The target is a PIN domain-containing protein from Balneolaceae: MSGNILADTSLLVNFFNGVEIANKVMEGQHIWVSCITEIELLSYSNLSEDEEKLIQSFLDKCSIVELSPAIRKVAIDIRKTQNLKVPDSIIAATSEHIGFPLVTMDSDFEKLPDIDLILLEY

The starting design was this 88-residue minibinder: MTAEEYKKKLLEKTKGMTPSQVQAFIVAEAVDVVSAYKKGEITEEEAEELAEVFEEVLSLYPIDKGDFTVRKGDGPIPFSFKKSKNNQ

Predicted structure:
Amino acid sequence: MSGNILADTSLLVNFFNGVEIANKVMEGQHIWVSCITEIELLSYSNLSEDEEKLIQSFLDKCSIVELSPAIRKVAIDIRKTQNLKVPDSIIAATSEHIGFPLVTMDSDFEKLPDIDLILLEY
Amino acid sequence: MTAEEYKKKLLEKTKGMTPSQVQAFIVAEAVDVVSAYKKGEITEEEAEELAEVFEEVLSLYPIDKGDFTVRKGDGPIPFSFKKSKNNQ
């Protein structure tokens, strides 16, 4: 409850794999995710039934941001100006629109000018 | 350092930041608190007291959020969220 972060797929995969820095940054926080991240986590190949239940129990604690027209507009601009893939553009746009820092382990976000980025390294 | 002294330190360091920048700064401070808790240097109760200081500082920098639709979650991730039996 210290604050609010937008977590992307890279951070959450490392969190589920028990990576120490991912655990430290997420525990005690209100976690926000894009609906794109929800899709990516639940569609990850070779998930067991137990893994899917764990991911769903985690997502039930999270605030999941839907893809609104306003976020789509921002994502279009990010994709055009920064040459990010569509999923990453939506995640970045979500962070910018809701005003919470994006916490990620993916350095592709490092070039973005209009979000507050927390880039973690293993 | 007392909770009140720590709050003063945080207010000094966040002076001039935007609300989004304050959010990011507080996340970094919270990582240090979680690290201290995991090392046994502070208790869970002490970590919760420091988390209250973070909330107080954040309340002074409200975010002017745009309109968005959210499925609200149950609350923050607990310090000891249990993962799968395979360490996921």
């Amino acid at each position: 409850m210290s604050g609010n972060i937008l977590a992307d797929t890279s951070l959450l995969v490392n969190f589920f794999n028990g990576v120490e820095i991912a655990n430290k940054v997420m525990e005690g926080q209100h976690i926000w995710v894009s609906c794109i991240t929800e899709i990516e986590l639940l569609s990850y190949s070779n998930l067991s039934e137990d893994e899917e239940k764990l991911i769903q129990s985690f997502l039930d604690k999270c605030s999941i941001v839907e893809l609104s027209p306003a976020i789509r507009k921002v994502a279009i601009d990010i994709r055009k100006t920064q040459n990010l893939k569509v999923p990453d553009s939506i995640i970045a746009a979500t962070s910018e629109h809701i005003g919470f820092p994006l916490v990620t382990m993916d350095s592709d976000f490092e070039k973005l000018p209009d979000i507050d980025l927390i880039l973690l390294e293993y | 350092m007392t909770a009140e002294e720590y709050k003063k330190k945080l207010l000094e360091k966040t002076k001039g930041m935007t609300p989004s920048q304050v959010q990011a700064f507080i996340v970094a401070e919270a990582v240090d608190v979680v690290s201290a808790y995991k090392k046994g240097e502070i208790t869970e109760e002490e970590a919760e007291e420091l988390a209250e200081v973070f909330e107080e500082v954040l309340s002074l920098y409200p975010i002017d959020k745009g309109d968005f639709t959210v499925r609200k979650g149950d609350g923050p991730i607990p310090f000891s969220f249990k993962k799968s039996k395979n360490n996921q």

The site on the target offers mixed chemistry. It includes the N-terminal residues Met1 to Ile5, a helical stretch where Ile21 and Val25 alternate with charged Glu20 and Lys24, and strand residues such as Trp32, Ile64 and Ile118. Loops contribute nonpolar Phe100 and Pro101 and acidic Asp116, and a helix supplies another acid, Glu38.

All structures and binding outcomes here were computed, not measured. Each design was made from the best one so far, which I'll call the parent.

The p.Lys65Tyr variant was predicted to be a weaker binder than its parent, the starting design. The mutation traded a flexible, positive side chain in a binder loop for an aromatic one. Neither binder could be placed reliably on the target, so no contacts explain the result.

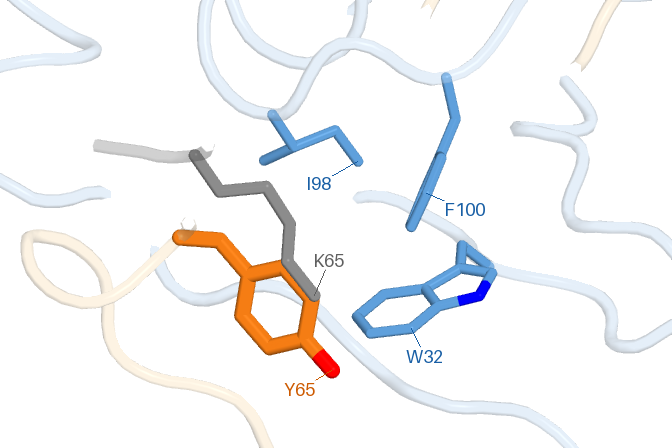
Close-up of p.Lys65Tyr, with the old side chain in gray, the new one in orange, and target residues Trp32, Ile98 and Phe100 in blue. In every panel, a dashed line is a polar contact in that particular model; some don't hold up in repeat predictions, and the text doesn't count them.

After p.Gln23Asn, predicted binding deteriorated. This kept an amide in the binder's helix 2 but shortened its reach by one methylene. The binding mode was uncertain both before and after, leaving the cause open.

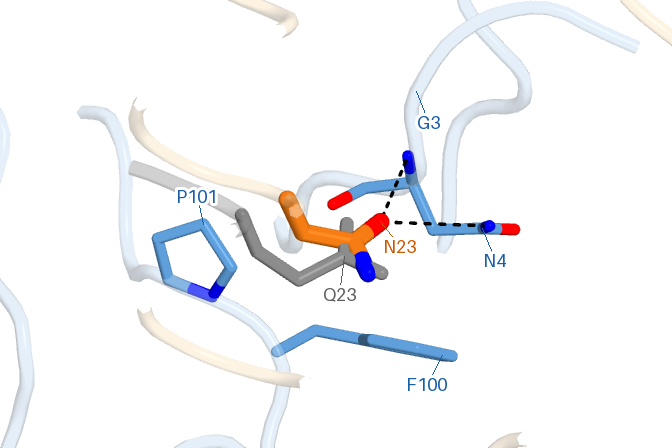
Close-up of p.Gln23Asn with target residues Gly3, Asn4, Phe100 and Pro101.

Carrying p.Val34Ile and p.Thr69Pro, the binder formed a weaker modelled interaction than the parent did. The first mutation enlarged a hydrophobic side chain in helix 2, and the second restricted the backbone of a loop. With two changes and no dependable complex, this design could not pin the loss on either.

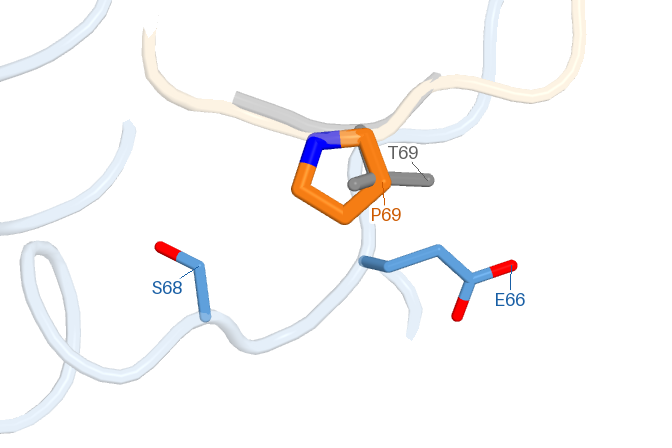
The p.Thr69Pro mutation with target residues Glu66 and Ser68.

Introducing p.Ala24Gln lowered the predicted affinity. A methyl group on helix 2 became a longer, polar side chain, but the placement was too uncertain to say whether size or polarity mattered.

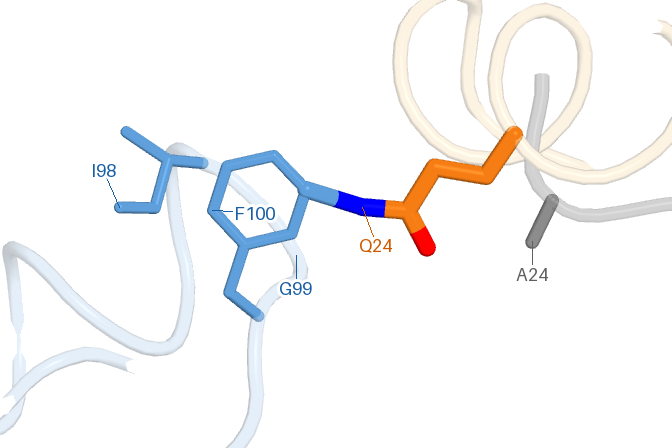
The p.Ala24Gln mutation, with the old binder laid onto the new pose, and target residues Ile98, Gly99 and Phe100.

The p.Ile77Lys variant was expected to bind less strongly than the parent. It put a charge where a binder loop had been hydrophobic. Neither side chain had partners on the target that could be trusted, so there was no structural explanation.

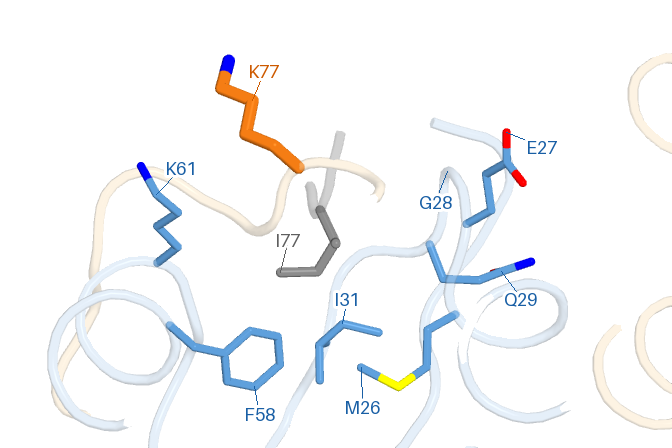
Close-up of p.Ile77Lys with target residues including Gln29, Ile31, Phe58 and Lys61.

With p.Ser35Ala introduced, the computed affinity fell. Alanine generally suits a helix better than serine, but removing this hydroxyl from helix 2 still left the binder without a well-defined position on the target.

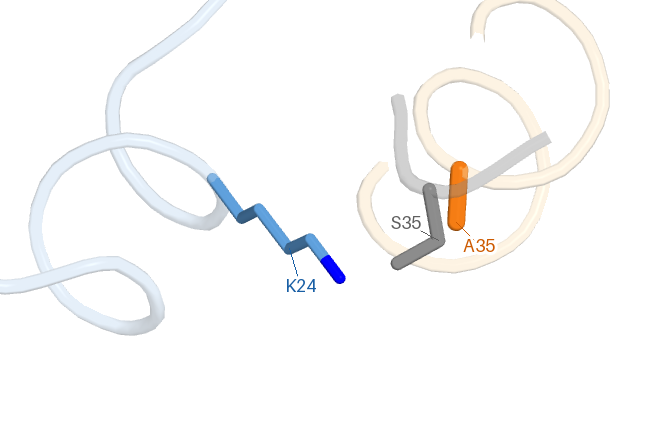
The p.Ser35Ala mutation with target residue Lys24.

On its own, p.Val34Ile gave a weaker predicted binder than the parent. The extra carbon in helix 2 was therefore unfavorable in this background even without the loop proline, although the unresolved binding mode gave no clue why.

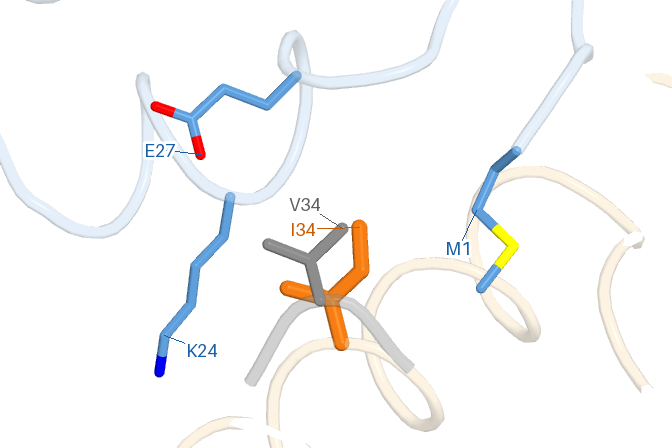
Close-up of p.Val34Ile with target residues Met1, Lys24 and Glu27.

After p.Ala24Ser and p.Lys65Tyr together, modelled binding deteriorated. Adding a small hydroxyl to helix 2 did not turn the loop tyrosine into a gain, and the arrangement of the two proteins remained doubtful.

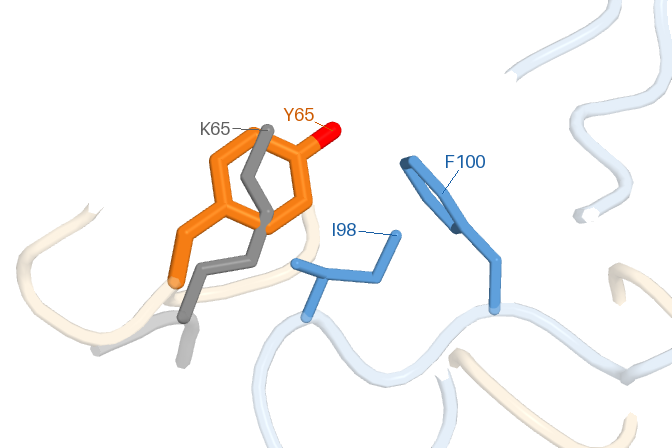
The p.Lys65Tyr mutation with target residues Ile98 and Phe100.

Carrying p.Glu55Lys and p.Phe79Asn, the binder had a weaker predicted interaction than the parent. One mutation reversed a charge on helix 3 and the other replaced an aromatic loop residue with a small amide. No reliable contacts were available to separate their effects.

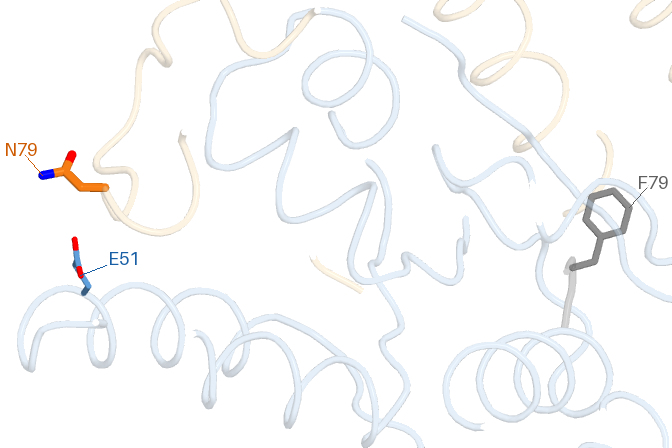
The p.Phe79Asn mutation, with the old binder laid onto the new pose, and target residue Glu51.

Introducing p.Gln23Asp and p.Gln88Met lowered the computed affinity. Helix 2 acquired a short acidic side chain and the binder's C-terminus a hydrophobic one. Again, the complex was too poorly defined to interpret.

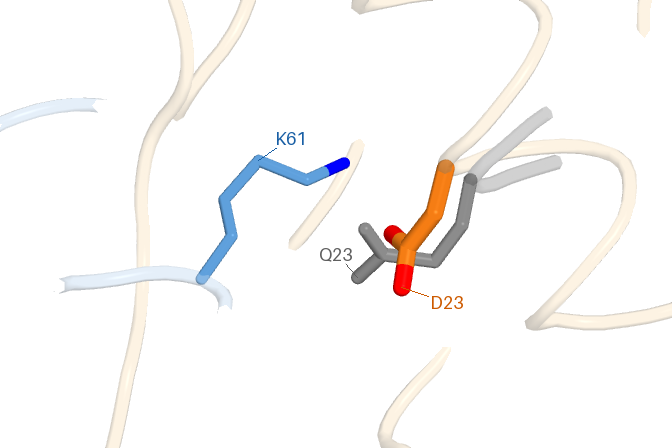
The p.Gln23Asp mutation, with the old binder laid onto the new pose, and target residue Lys61.

The design with p.Val27Tyr and p.Lys65Glu was predicted to bind less strongly than the parent. It combined a much bulkier residue on helix 2 with a charge reversal in a loop. Either could have been responsible, and there was no credible docking to decide between them. The starting design remained the parent.

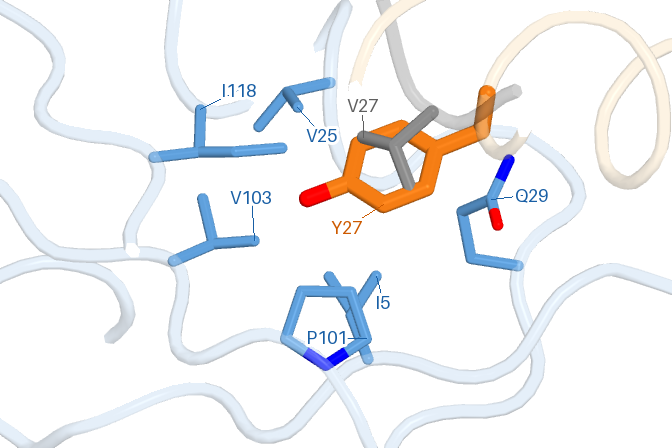
Close-up of p.Val27Tyr with target residues including Ile5, Val25, Pro101 and Ile118.

With p.Gln23Asn and p.Thr69Pro introduced, the predicted affinity rose sharply. Whereas the parent's placement had been uncertain, this binder adopted a defined one. Its Asn23 rested against target Asn4 and hydrogen-bonded to that residue's backbone. Its Pro69 lay against target Ser68 and made a backbone-to-backbone hydrogen bond with target Glu66, necessarily through its carbonyl, since proline has no amide hydrogen.

Plausibly, the short amide anchored helix 2 while proline held the loop in a shape suited to backbone pairing. Asn23 had lost on its own, and Pro69 had lost alongside Ile34, which suggests that the two depended on each other, though Pro69 was never tried alone. Both mutations were carried forward in the new parent.

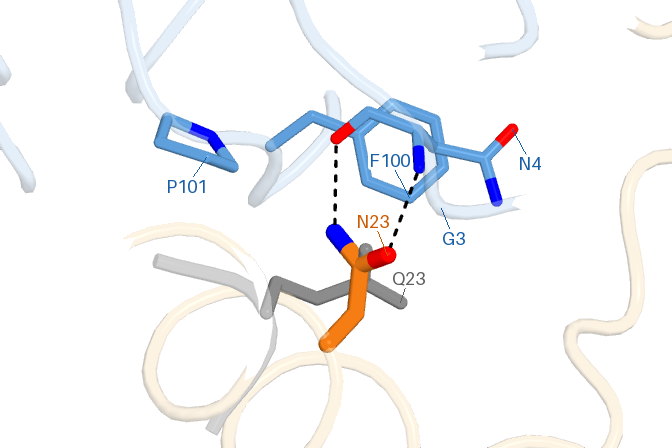
Close-up of p.Gln23Asn with target residues Gly3, Asn4, Phe100 and Pro101.

The p.Ala24Glu and p.Leu58Met variant was a far weaker predicted binder than this parent. Binder Ala24 had fitted against target Pro101 and Asp116. Glutamate lost the proline contact and brought its negative charge close to Asp116, making repulsion a likely contributor.

On helix 3, Leu58 had touched target Met1, whereas Met58 touched Ser2. Binder Phe54 also lost Met1, and binder Glu55 exchanged its hydrogen bonds to Ser2 for simple contact. A new salt bridge from binder Glu44 to target Lys24 evidently did not compensate. Since both regions were disturbed, neither mutation can take all the blame.

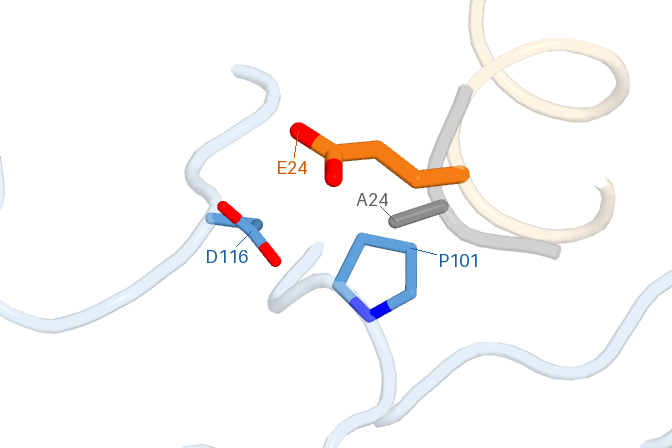
The p.Ala24Glu mutation with target residues Pro101 and Asp116.

After p.Arg71Glu, predicted binding deteriorated severely. In the parent's loop, Arg71 had formed salt bridges with target Glu38 and Glu66, and had both leaned on target Ile64 and paired with its backbone. The glutamate variant could no longer be positioned with confidence. The natural inference is that an acid was repelled where arginine had been attracted.

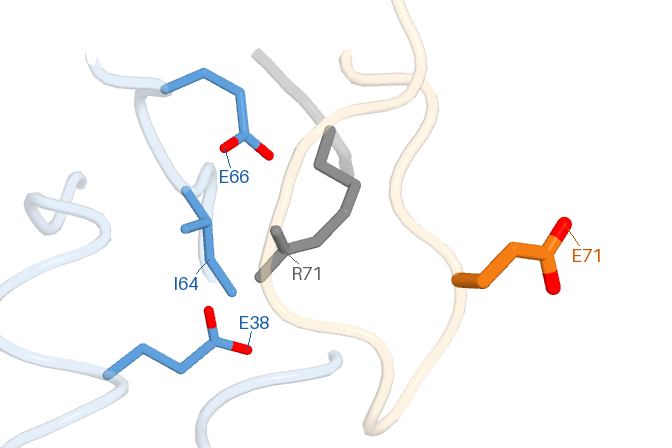
The p.Arg71Glu variant laid onto the earlier design's pose, with target residues Glu38, Ile64 and Glu66.

Carrying p.Pro69Ala, the binder formed a much weaker modelled interaction than the parent. Proline had contacted target Ser68 and the backbone of Glu66, and with alanine the whole binding mode became uncertain. Alanine has the same carbonyl to offer, so the ring probably mattered, through its shape or its restraint of the loop. This single change also showed that Asn23 did not sustain the gain with alanine at position 69.

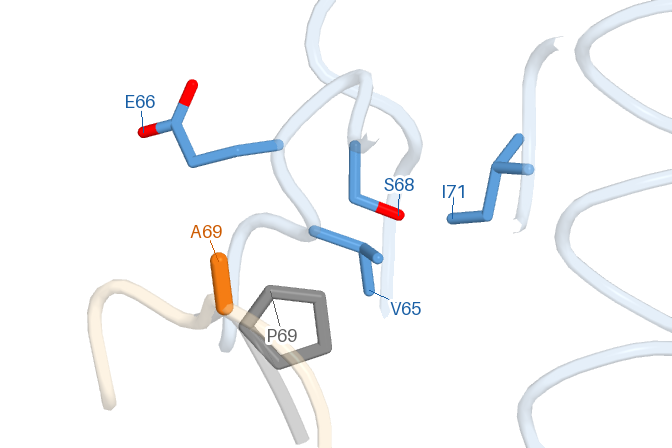
Close-up of p.Pro69Ala with target residues Val65, Glu66, Ser68 and Ile71.

Introducing p.Glu55Gln and p.Leu58Ala greatly lowered the predicted affinity. Both original helix 3 residues had sat against target Met1, and Glu55 had hydrogen-bonded to the side chain and backbone of target Ser2. The variant had no trustworthy placement. An amide is generally a weaker acceptor than a carboxylate, and alanine covers less surface than leucine, so either or both may have loosened the hold on the target's N-terminus.

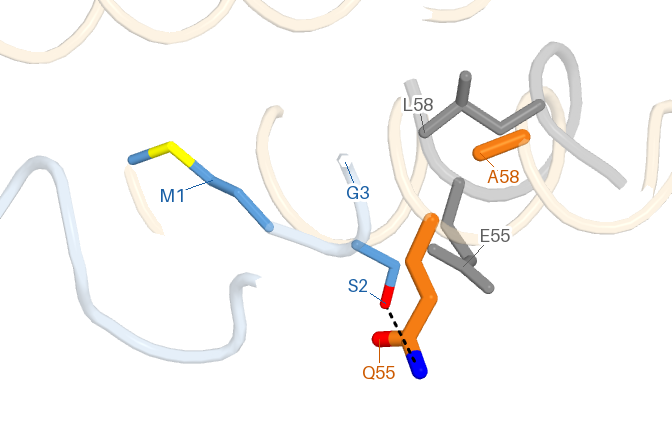
The p.Glu55Gln and p.Leu58Ala mutations with target residues Met1, Ser2 and Gly3.

The p.Lys38Leu variant was predicted to bind far more strongly than the parent. On helix 2, Lys38 had contacted target Ile21, and leucine kept that contact while also reaching Glu20. Leucine probably covered Ile21 and the aliphatic part of Glu20 without the cost of partly burying a charge. Despite that nearby acid, lysine had made no salt bridge that could be lost. Elsewhere, a backbone hydrogen bond between binder Gly73 and target Cys62 disappeared, apparently an affordable price. This design became the parent, with Leu38 joining Asn23 and Pro69.

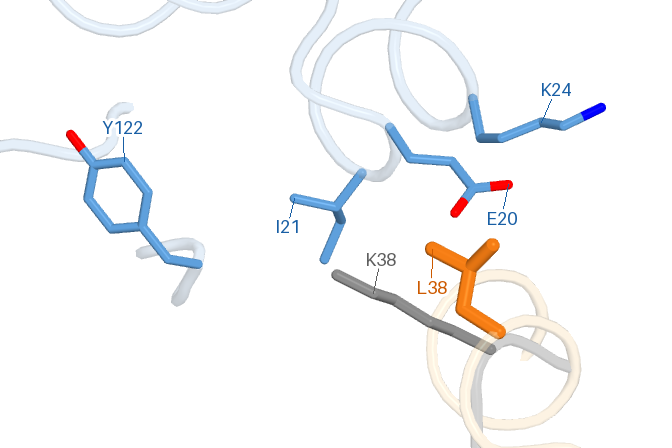
Close-up of p.Lys38Leu with target residues Glu20, Ile21, Lys24 and Tyr122.

With p.Val34Ile introduced into that parent, the computed affinity held about steady. Isoleucine met target Lys24 and Val25, just as valine had. Binder Val31 gained a contact with target Leu120 while binder Glu55 lost its contact with Met1, perhaps an even trade. A mutation that had been unfavorable in the starting design was thus tolerated here, but it was not kept.

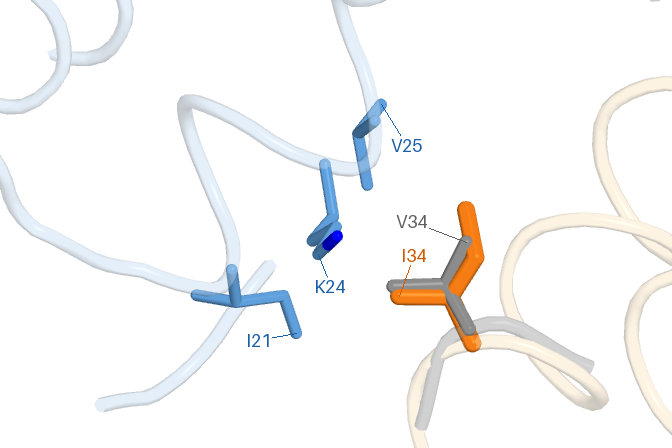
The p.Val34Ile mutation with target residues Ile21, Lys24 and Val25.

The p.Ala24Ser and p.Ile77Lys variant was essentially no different from the parent in predicted binding. Serine preserved alanine's contacts with target Pro101 and Asp116 and added a hydrogen bond to the aspartate. Binder Ile77 had nestled against target Ile31 and Lys61, whereas lysine only grazed Gln29, His30 and Lys61. Binder Phe79 also gained a backbone hydrogen bond with target Gly28. The new polar contacts may have offset poorer packing, or each mutation may have mattered little. Neither was carried forward.

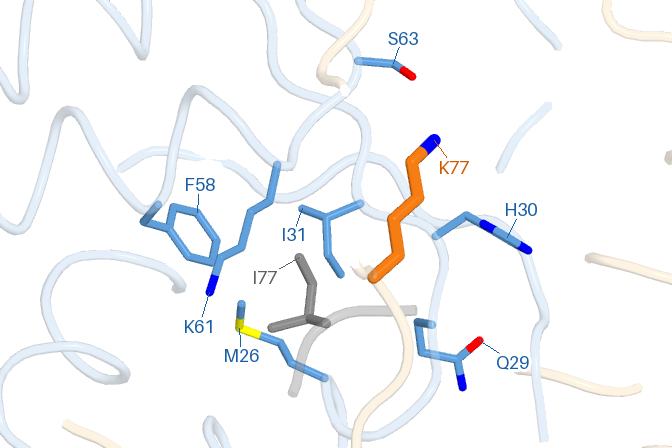
Close-up of p.Ile77Lys with target residues including Gln29, His30, Ile31 and Lys61.

The best design overall carried p.Gln23Asn, p.Lys38Leu and p.Thr69Pro. It had a confidently modelled interface and was predicted to bind far better than the starting design.

Its sequence was: MTAEEYKKKLLEKTKGMTPSQVNAFIVAEAVDVVSAYLKGEITEEEAEELAEVFEEVLSLYPIDKGDFPVRKGDGPIPFSFKKSKNNQ

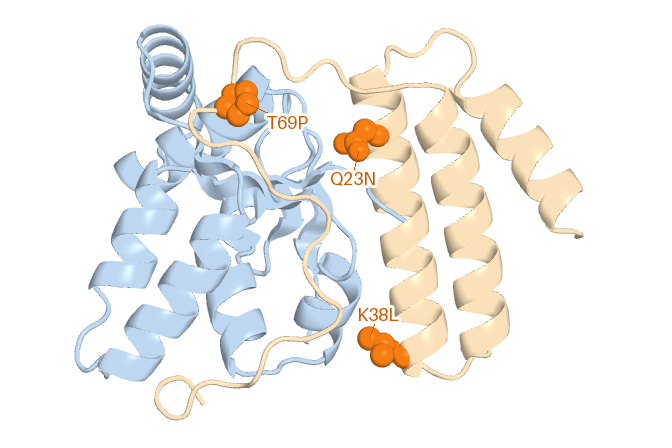
The whole final complex, with the target in pale blue, the binder in pale orange, and side chains that differ from the start as orange spheres.

For this target, the predictions favor a largely hydrophobic face on binder helix 2. In the final model, Val27 met target Ile5, Pro101 and Ile118, Val31 met Val25 and Ile118, and Leu38 covered Glu20 and Ile21. Leucine in place of lysine at 38 was the one gain traceable to a single mutation, while valine and isoleucine served about equally at 34. Earlier in that helix, the predictions favor asparagine at 23, facing the backbone of target Asn4, in combination with proline at loop position 69. Pro69 was not among the final model's main contacts, so its value may lie in shaping the loop. Position 24 appears to suit a small residue, alanine or possibly serine.

Elsewhere, they favor arginine at binder position 71, opposite target Glu38, and keeping Glu55 and Leu58 on helix 3, where Glu55 and Phe54 engaged the target's N-terminus. Binder Ile63, Lys65 and Phe68 covered the area around target Trp32, Ile98 and Phe100, and binder residues 76 to 78 met His30, Ile31 and Lys61, although their individual contributions were not isolated in a well-defined complex.

The predictions argue against an acid at 71 and alanine at 69. Less certainly, because those mutations came in pairs, they also argue against an acid at 24 beside target Asp116 and against disturbing the helix 3 residues facing Met1 and Ser2.